Student: The target is a GIY-YIG domain-containing protein from a Puniceicoccaceae bacterium: MSSYSQSGTWSVYIIRCADSTLYTGISTNVTRRFEEHTSSSPRSAKYLRGRTPLELIYAKEIGTQSEATIEERRIKALTKAQKLNLVAELS

The starting minibinder is: QPPPASRAEIERAFRRAMRLMRLGNVALAINALNKLARQDEAGAEEVLRRARPRLSRRERREVEREFREFIRRWRAQ

Here is the predicted structure of the unmutated complex.
Amino acid sequence: MSSYSQSGTWSVYIIRCADSTLYTGISTNVTRRFEEHTSSSPRSAKYLRGRTPLELIYAKEIGTQSEATIEERRIKALTKAQKLNLVAELS
Amino acid sequence: QPPPASRAEIERAFRRAMRLMRLGNVALAINALNKLARQDEAGAEEVLRRARPRLSRRERREVEREFREFIRRWRAQ
């Protein structure tokens, strides 16, 4: 029996699209997940296809998948201006 | 094909990567390095070489692993 276990710490991230819209996601490896999005991989998010170039503008380690999902939901509910405030806190 | 990175672009990439590492944002730092590598692999390697002595052992392992994997995938396209 093959099992997929998602090991490691979950992070939340934000991508800015070419049309300036913001995309929020979670992953245990943001670097590789972003590469999947930029490479037109079958694994890339459908929303992001056709919105290249993409820019990774935010990444933060959270913890468990459950914790990261909660944070993802919180961030998705923010306005664009509020999301950009999160980005500015990293500068 | 984009032109090689200018000296100024390499310096900006280095400073950004170092600021991001100082803030604990390893993923964003790696992303900045990979972005430069798409334009100029040698430039990105210079940035990594200059950054290496400023990284902890753990940070260095992670950055070098992810950069090596990125280059492998990028070259295979």
């Amino acid at each position: 029996m093959s099992s997929y276990s998602q090991s490691g710490t979950w992070s939340v991230y934000i991508i800015r699209c070419a049309d300036s819209t913001l995309y929020t996601g979670i992953s245990t490896n943001v670097t590789r997940r972003f590469e999947e999005h930029t490479s037109s991989s079958p694994r890339s998010a459908k929303y992001l296809r056709g919105r290249t170039p993409l820019e990774l503008i935010y990444a933060k380690e959270i913890g468990t998948q459950s914790e990261a999902t909660i944070e993802e939901r919180r961030i998705k509910a923010l306005t664009k201006a509020q999301k950009l405030n999160l980005v500015a806190e990293l500068s | 094909q984009p032109p090689p990175a200018s000296r100024a672009e390499i310096e900006r990439a280095f400073r950004r990567a170092m600021r991001l590492m100082r803030l604990g944002n390893v993923a964003l730092a790696i992303n900045a390095l990979n972005k430069l590598a798409r334009q100029d692999e040698a430039g990105a390697e210079e940035v990594l070489r200059r950054a290496r002595p400023r990284l902890s052992r753990r940070e260095r392992r992670e950055v070098e692993r992810e950069f090596r994997e990125f280059i492998r995938r990028w070259r295979a396209q």

All structures and binding changes here are computed predictions, not observations.

The first trial gives the binder aspartate in place of Leu23, aspartate in place of Asn34 and tryptophan in place of Glu69. Before I order it, does that hurt binding?

Tutor: Yes, predicted binding suffers badly, with no reliable pose. Leu23 rests against the target's Leu90, a greasy contact that aspartate probably cannot replace. The other two residues only graze the target, though their changes may matter too.

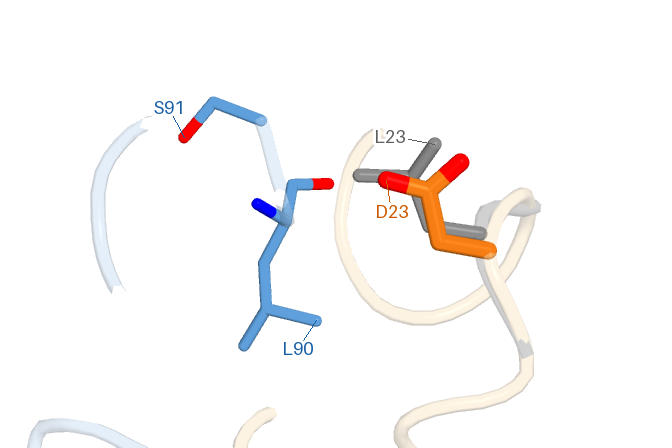
Aspartate in place of Leu23 near the target's Leu90 and Ser91, with the old side chain gray, the new orange and target residues blue. These views use one predicted model apiece and draw its polar contacts as dashes; only those that persist from model to model count as bonds in the text.

Student: Is arginine in place of Leu23, with tyrosine in place of Asn31, stronger, weaker or no different?

Tutor: Stronger, in the prediction. Arg23 trades packing against the target's Leu90 for a hydrogen bond to its Ser91 backbone. Tyr31, in helix 2, keeps asparagine's contacts with the target's Phe34 and Leu56 and adds Glu55, plausibly because a broad ring covers more surface. Either change could be responsible, and both enter the parent, our best design so far.

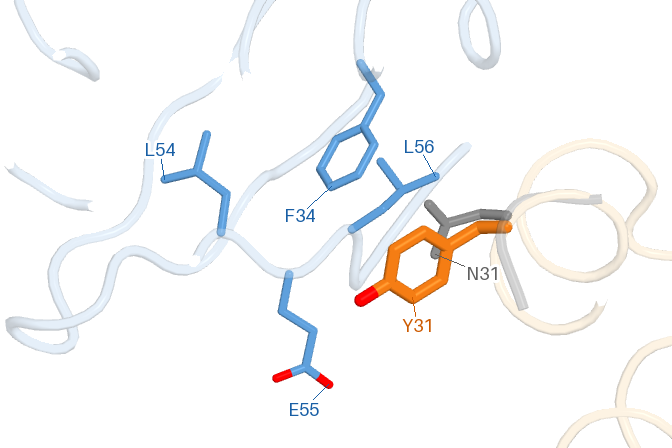
Tyrosine in place of Asn31 beside the target's Phe34, Glu55 and Leu56.

Student: Would you expect arginine in place of Gly24, methionine in place of Asn25 and aspartate in place of Glu64 to help?

Tutor: Yes, they should help, and all three carry forward. In the loop, Gly24 has no lasting contact, whereas Arg24 meets the target's Glu61 through packing, a salt bridge and a backbone-to-backbone hydrogen bond. Met25 exchanges a hydrogen bond to the target's Ala59 backbone for packing against Tyr58, Ala59, Lys60 and Leu90. Position 64 makes no steady contact either way, so the loop probably explains the gain.

The pose also shifts: Arg23 now bonds to the target's Glu89 backbone, while Leu28 and Ile30 stop packing against the target's Tyr58 and Thr31, respectively.

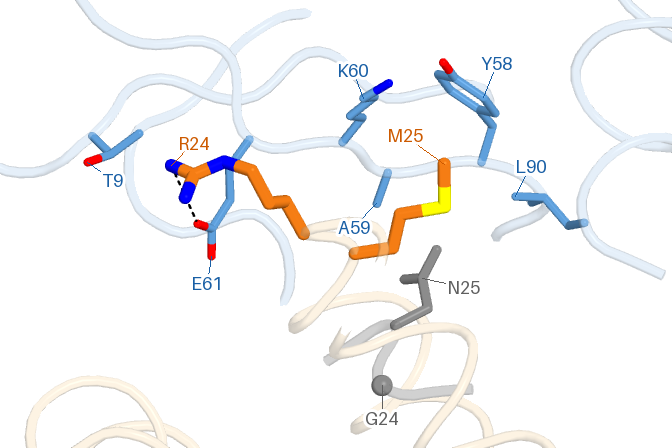
Arginine in place of Gly24 and methionine in place of Asn25, with the target's Tyr58 through Glu61 and Leu90.

Student: With glycine in place of Arg24 and aspartate in place of Glu66, does the binder attach better?

Tutor: No, it is predicted to attach far less well, without a dependable pose. Glycine cannot form the salt bridge to the target's Glu61. Glu66, in helix 4, hydrogen-bonds to the target's Asn29, packs against Thr31 and pairs with Arg32; aspartate keeps the charge but may fall short.

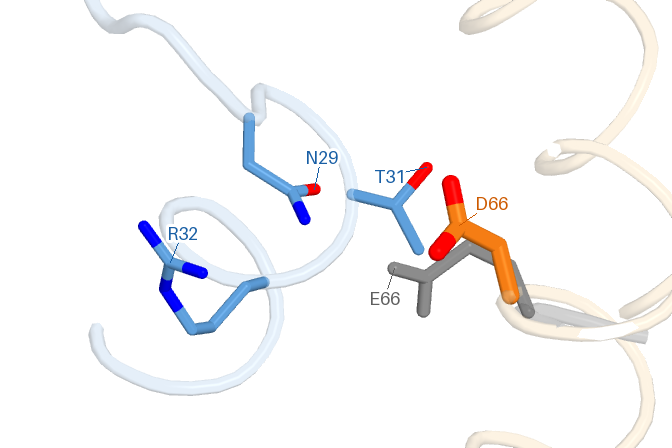
Aspartate in place of Glu66 near the target's Asn29, Thr31 and Arg32.

Student: What do asparagine in place of Arg58, glutamine in place of Glu66 and histidine in place of Arg73 do?

Tutor: They severely impair modelled binding, leaving the pose uncertain. In the parent, these helix 4 residues form salt bridges with the target's Glu61, Arg32 and Glu35, respectively. Largely neutral replacements presumably forfeit that attraction.

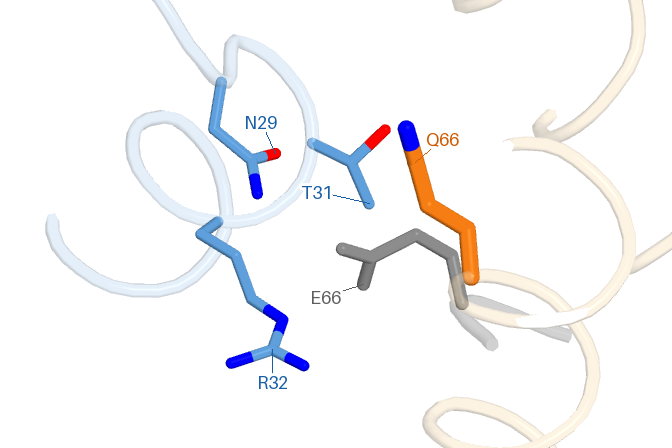
Glutamine in place of Glu66, overlaid on the parent's pose, near the target's Asn29, Thr31 and Arg32.

Student: Does binding suffer with lysine in place of Arg19, valine in place of Tyr31 and isoleucine in place of Arg58?

Tutor: Yes, heavily, and no trustworthy pose is predicted. Valine probably cannot span tyrosine's patch, and isoleucine cannot pair with the target's Glu61. Lysine may not reproduce the hydrogen bond from Arg19, in helix 1, to the target's Leu90 backbone.

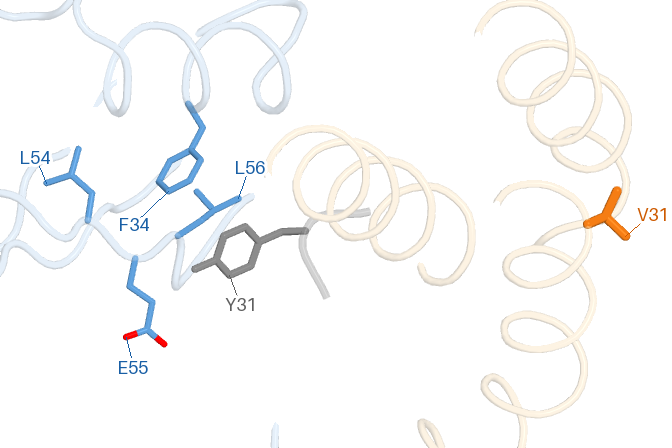
Valine in place of Tyr31, overlaid on the parent's pose, beside the target's Phe34, Glu55 and Leu56.

Student: Stronger, weaker or unchanged: glutamate in place of Leu28, histidine in place of Glu66 and lysine in place of Arg73?

Tutor: Much weaker, by prediction, with no convincing placement. Leu28 lies against the target's Leu56 and Ile57, where burying a charge is likely costly. Histidine also lacks the negative charge that attracts the target's Arg32.

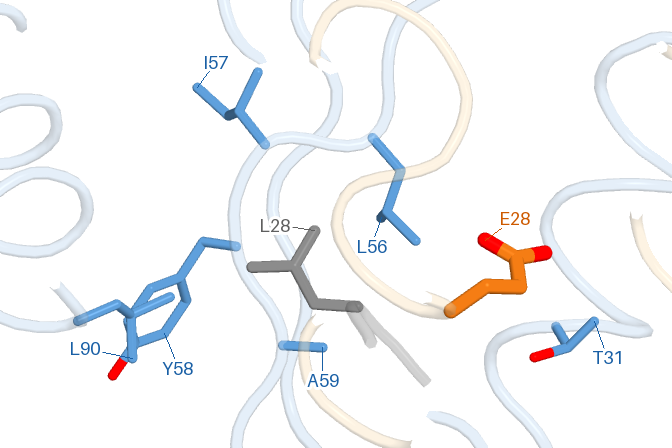
Glutamate in place of Leu28 near the target's Leu56, Ile57 and Tyr58.

Student: Should tyrosine in place of Ile30, leucine in place of Tyr31 and glutamate in place of Arg65 help?

Tutor: No, they should greatly hinder engagement, and the pose becomes unclear. Arg65 sits near the target's Arg32, so reversing its charge looks sensible. Any benefit may be outweighed by losing the ring at 31, or by added bulk where Ile30 only brushes the target's Thr31.

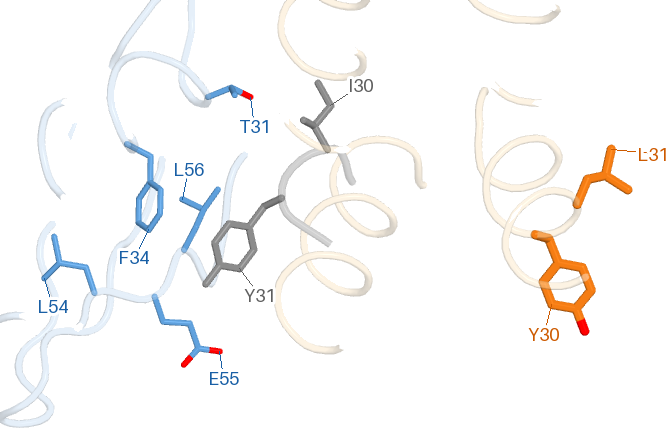
Tyrosine in place of Ile30 and leucine in place of Tyr31, overlaid on the parent's pose, near the target's Thr31, Phe34 and Leu56.

Student: Is attachment better with tryptophan in place of Leu28, arginine in place of Glu66 and tyrosine in place of Arg73?

Tutor: No, it is predicted to be far poorer, with no settled pose. Arg66 would face the target's Arg32, turning attraction into repulsion. Tyrosine gives up the salt bridge to its Glu35, and tryptophan may crowd its Leu56 and Ile57.

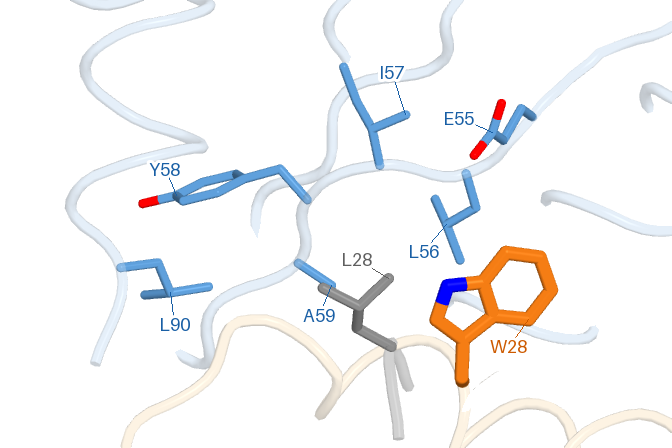
Tryptophan in place of Leu28 beside the target's Leu56, Ile57 and Tyr58.

Student: Explain the effect of proline in place of Arg19 and tryptophan in place of Glu66.

Tutor: Computed binding drops sharply, and no credible pose emerges. Proline cannot donate a hydrogen bond to the target's Leu90 backbone and may distort helix 1. Tryptophan puts uncharged bulk where glutamate pairs with the target's Arg32.

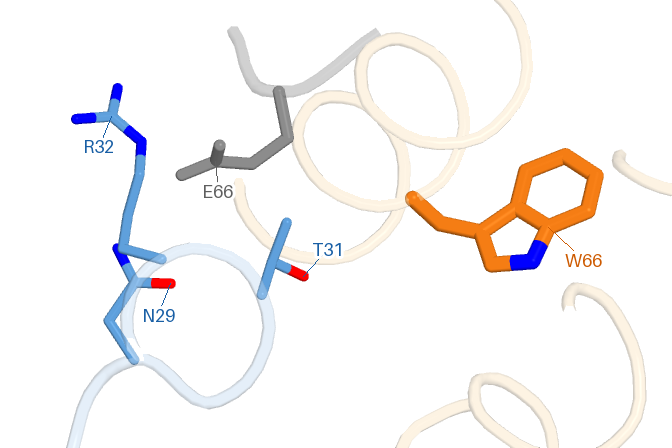
Tryptophan in place of Glu66, overlaid on the parent's pose, near the target's Asn29, Thr31 and Arg32.

Student: Would leucine in place of Met25, tryptophan in place of Leu28 and lysine in place of Arg58 hurt?

Tutor: Yes, greatly; the prediction cannot place the binder with confidence. Branched leucine may fit less well than flexible methionine between the target's strand and Leu90, and tryptophan may again be too large. Lysine preserves the charge facing its Glu61, though perhaps not the geometry.

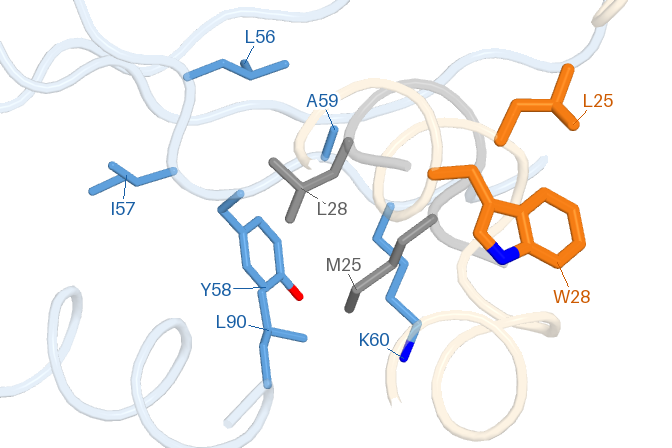
Leucine in place of Met25 and tryptophan in place of Leu28, overlaid on the parent's pose, along the target's Leu56 through Lys60.

Student: Which bin suits glutamine in place of Arg24 with asparagine in place of Tyr31: stronger, weaker or unchanged?

Tutor: Far weaker, as modelled, and without a firm pose. The salt bridge from 24 to the target's Glu61 and the ring against its Phe34 are both removed. The starting design docks without either, so the contacts don't fully explain a loss this large.

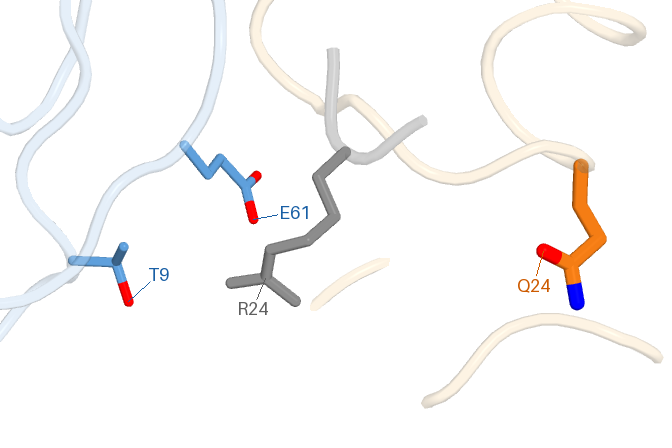
Glutamine in place of Arg24, overlaid on the parent's pose, near the target's Thr9 and Glu61.

Student: Would you expect help from alanine in place of Leu20, arginine in place of Tyr31 and tyrosine in place of Glu66?

Tutor: No, expect much poorer engagement and no clear pose. Alanine probably cannot reach the target's Leu90 as Leu20 does. Arginine brings charge to a largely greasy patch, while tyrosine removes the charge facing the target's Arg32.

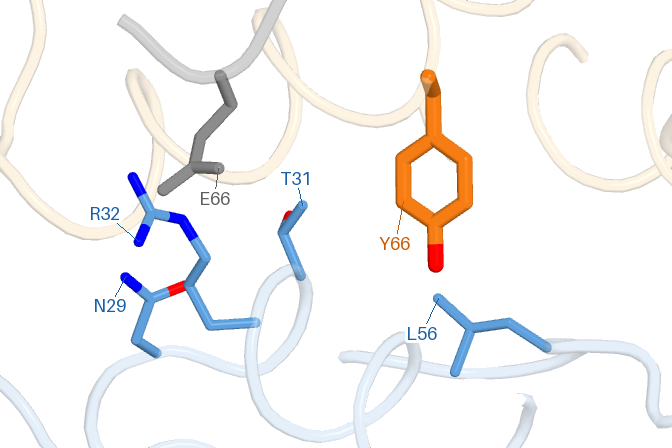
Tyrosine in place of Glu66, overlaid on the parent's pose, near the target's Asn29, Thr31 and Arg32.

Student: Do glutamate in place of Arg23 and leucine in place of Tyr31 improve attachment?

Tutor: No, predicted attachment falls steeply, leaving the pose in doubt. Glutamate's side chain cannot donate arginine's hydrogen bond to the target's Glu89 backbone. Leucine is greasy but lacks tyrosine's flat face, so hydrophobicity alone may not suffice at 31.

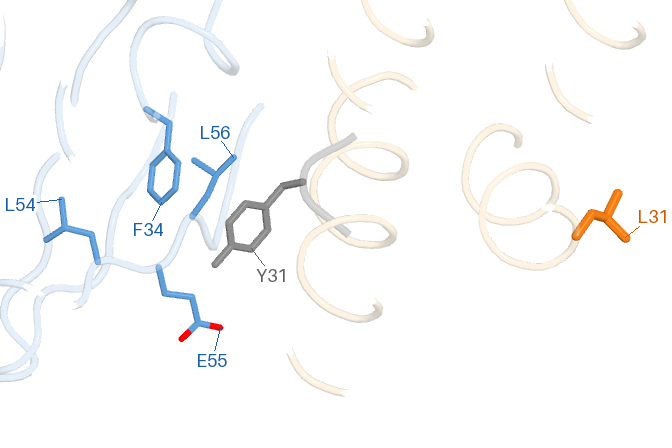
Leucine in place of Tyr31, overlaid on the parent's pose, beside the target's Phe34, Glu55 and Leu56.

Student: What happens with lysine in place of Arg19, phenylalanine in place of Arg24 and glutamine in place of Arg58?

Tutor: Modelled binding is badly impaired, with no assured pose. Arg24 and Arg58 both pair with the target's Glu61, and neutralizing them likely removes that anchor. Lysine's share cannot be separated out.

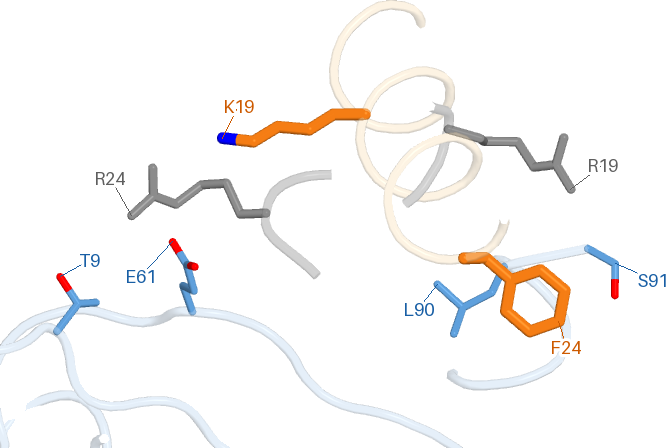
Lysine in place of Arg19 and phenylalanine in place of Arg24, overlaid on the parent's pose, near the target's Glu61 and Leu90.

Student: Before ordering tryptophan in place of Arg24, tryptophan in place of Met25 and tyrosine in place of Glu66, should I expect harm?

Tutor: Yes, a large predicted loss, and no reliable docking. Neighboring tryptophans may overfill the space along the target's strand, and the trial removes salt bridges to both its Glu61 and Arg32.

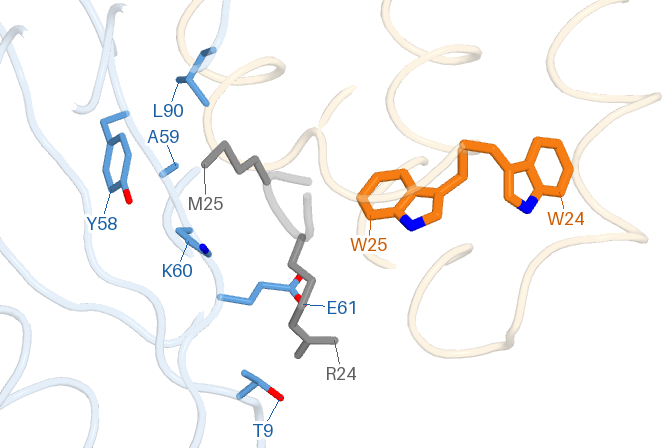
Tryptophan in place of both Arg24 and Met25, overlaid on the parent's pose, beside the target's Tyr58 through Glu61.

Student: Stronger, weaker or the same: lysine in place of Arg24, glutamate in place of Leu28 and threonine in place of Glu66?

Tutor: Far weaker in the prediction, with the pose unresolved. Lysine could still pair with the target's Glu61, so likelier causes are the charge beside its Leu56 and Ile57, and a short, neutral threonine facing its Arg32.

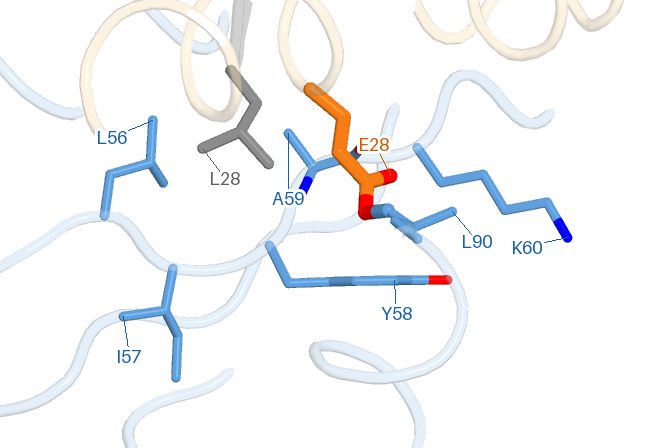
Glutamate in place of Leu28 near the target's Leu56, Ile57 and Tyr58.

Student: Which design is best overall?

Tutor: The third trial's, carrying Arg23, Arg24, Met25, Tyr31 and Asp64. It is predicted to bind far better than the start, with a confidently modelled interface: QPPPASRAEIERAFRRAMRLMRRRMVALAIYALNKLARQDEAGAEEVLRRARPRLSRRERREVDREFREFIRRWRAQ

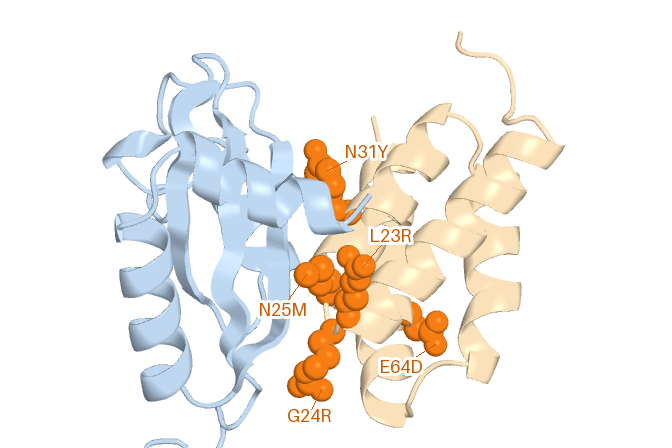
The whole final complex, with the target pale blue, the binder pale orange and side chains that differ from the start as orange spheres.

Student: So what does this target want from a binder?

Tutor: Every trial combines changes, so individual preferences are inferences. The predictions favor a hydrophobic center: flexible Met25 and medium-sized Leu28 along the target's strand from Leu56 to Lys60, an aromatic ring at 31 against its Phe34, and Leu20 against its Leu90.

Around that, they favor long, charged side chains: arginines at 24 and 58 for the target's Glu61, at 73 for its Glu35, and at 19 and 23 for the backbone near its C-terminus, plus glutamate at 66 for its Asn29 and Arg32.

They argue against acids at 23 or 28, tryptophan at 24, 25 or 28, losing the ring at 31, and shortening, neutralizing or reversing Glu66.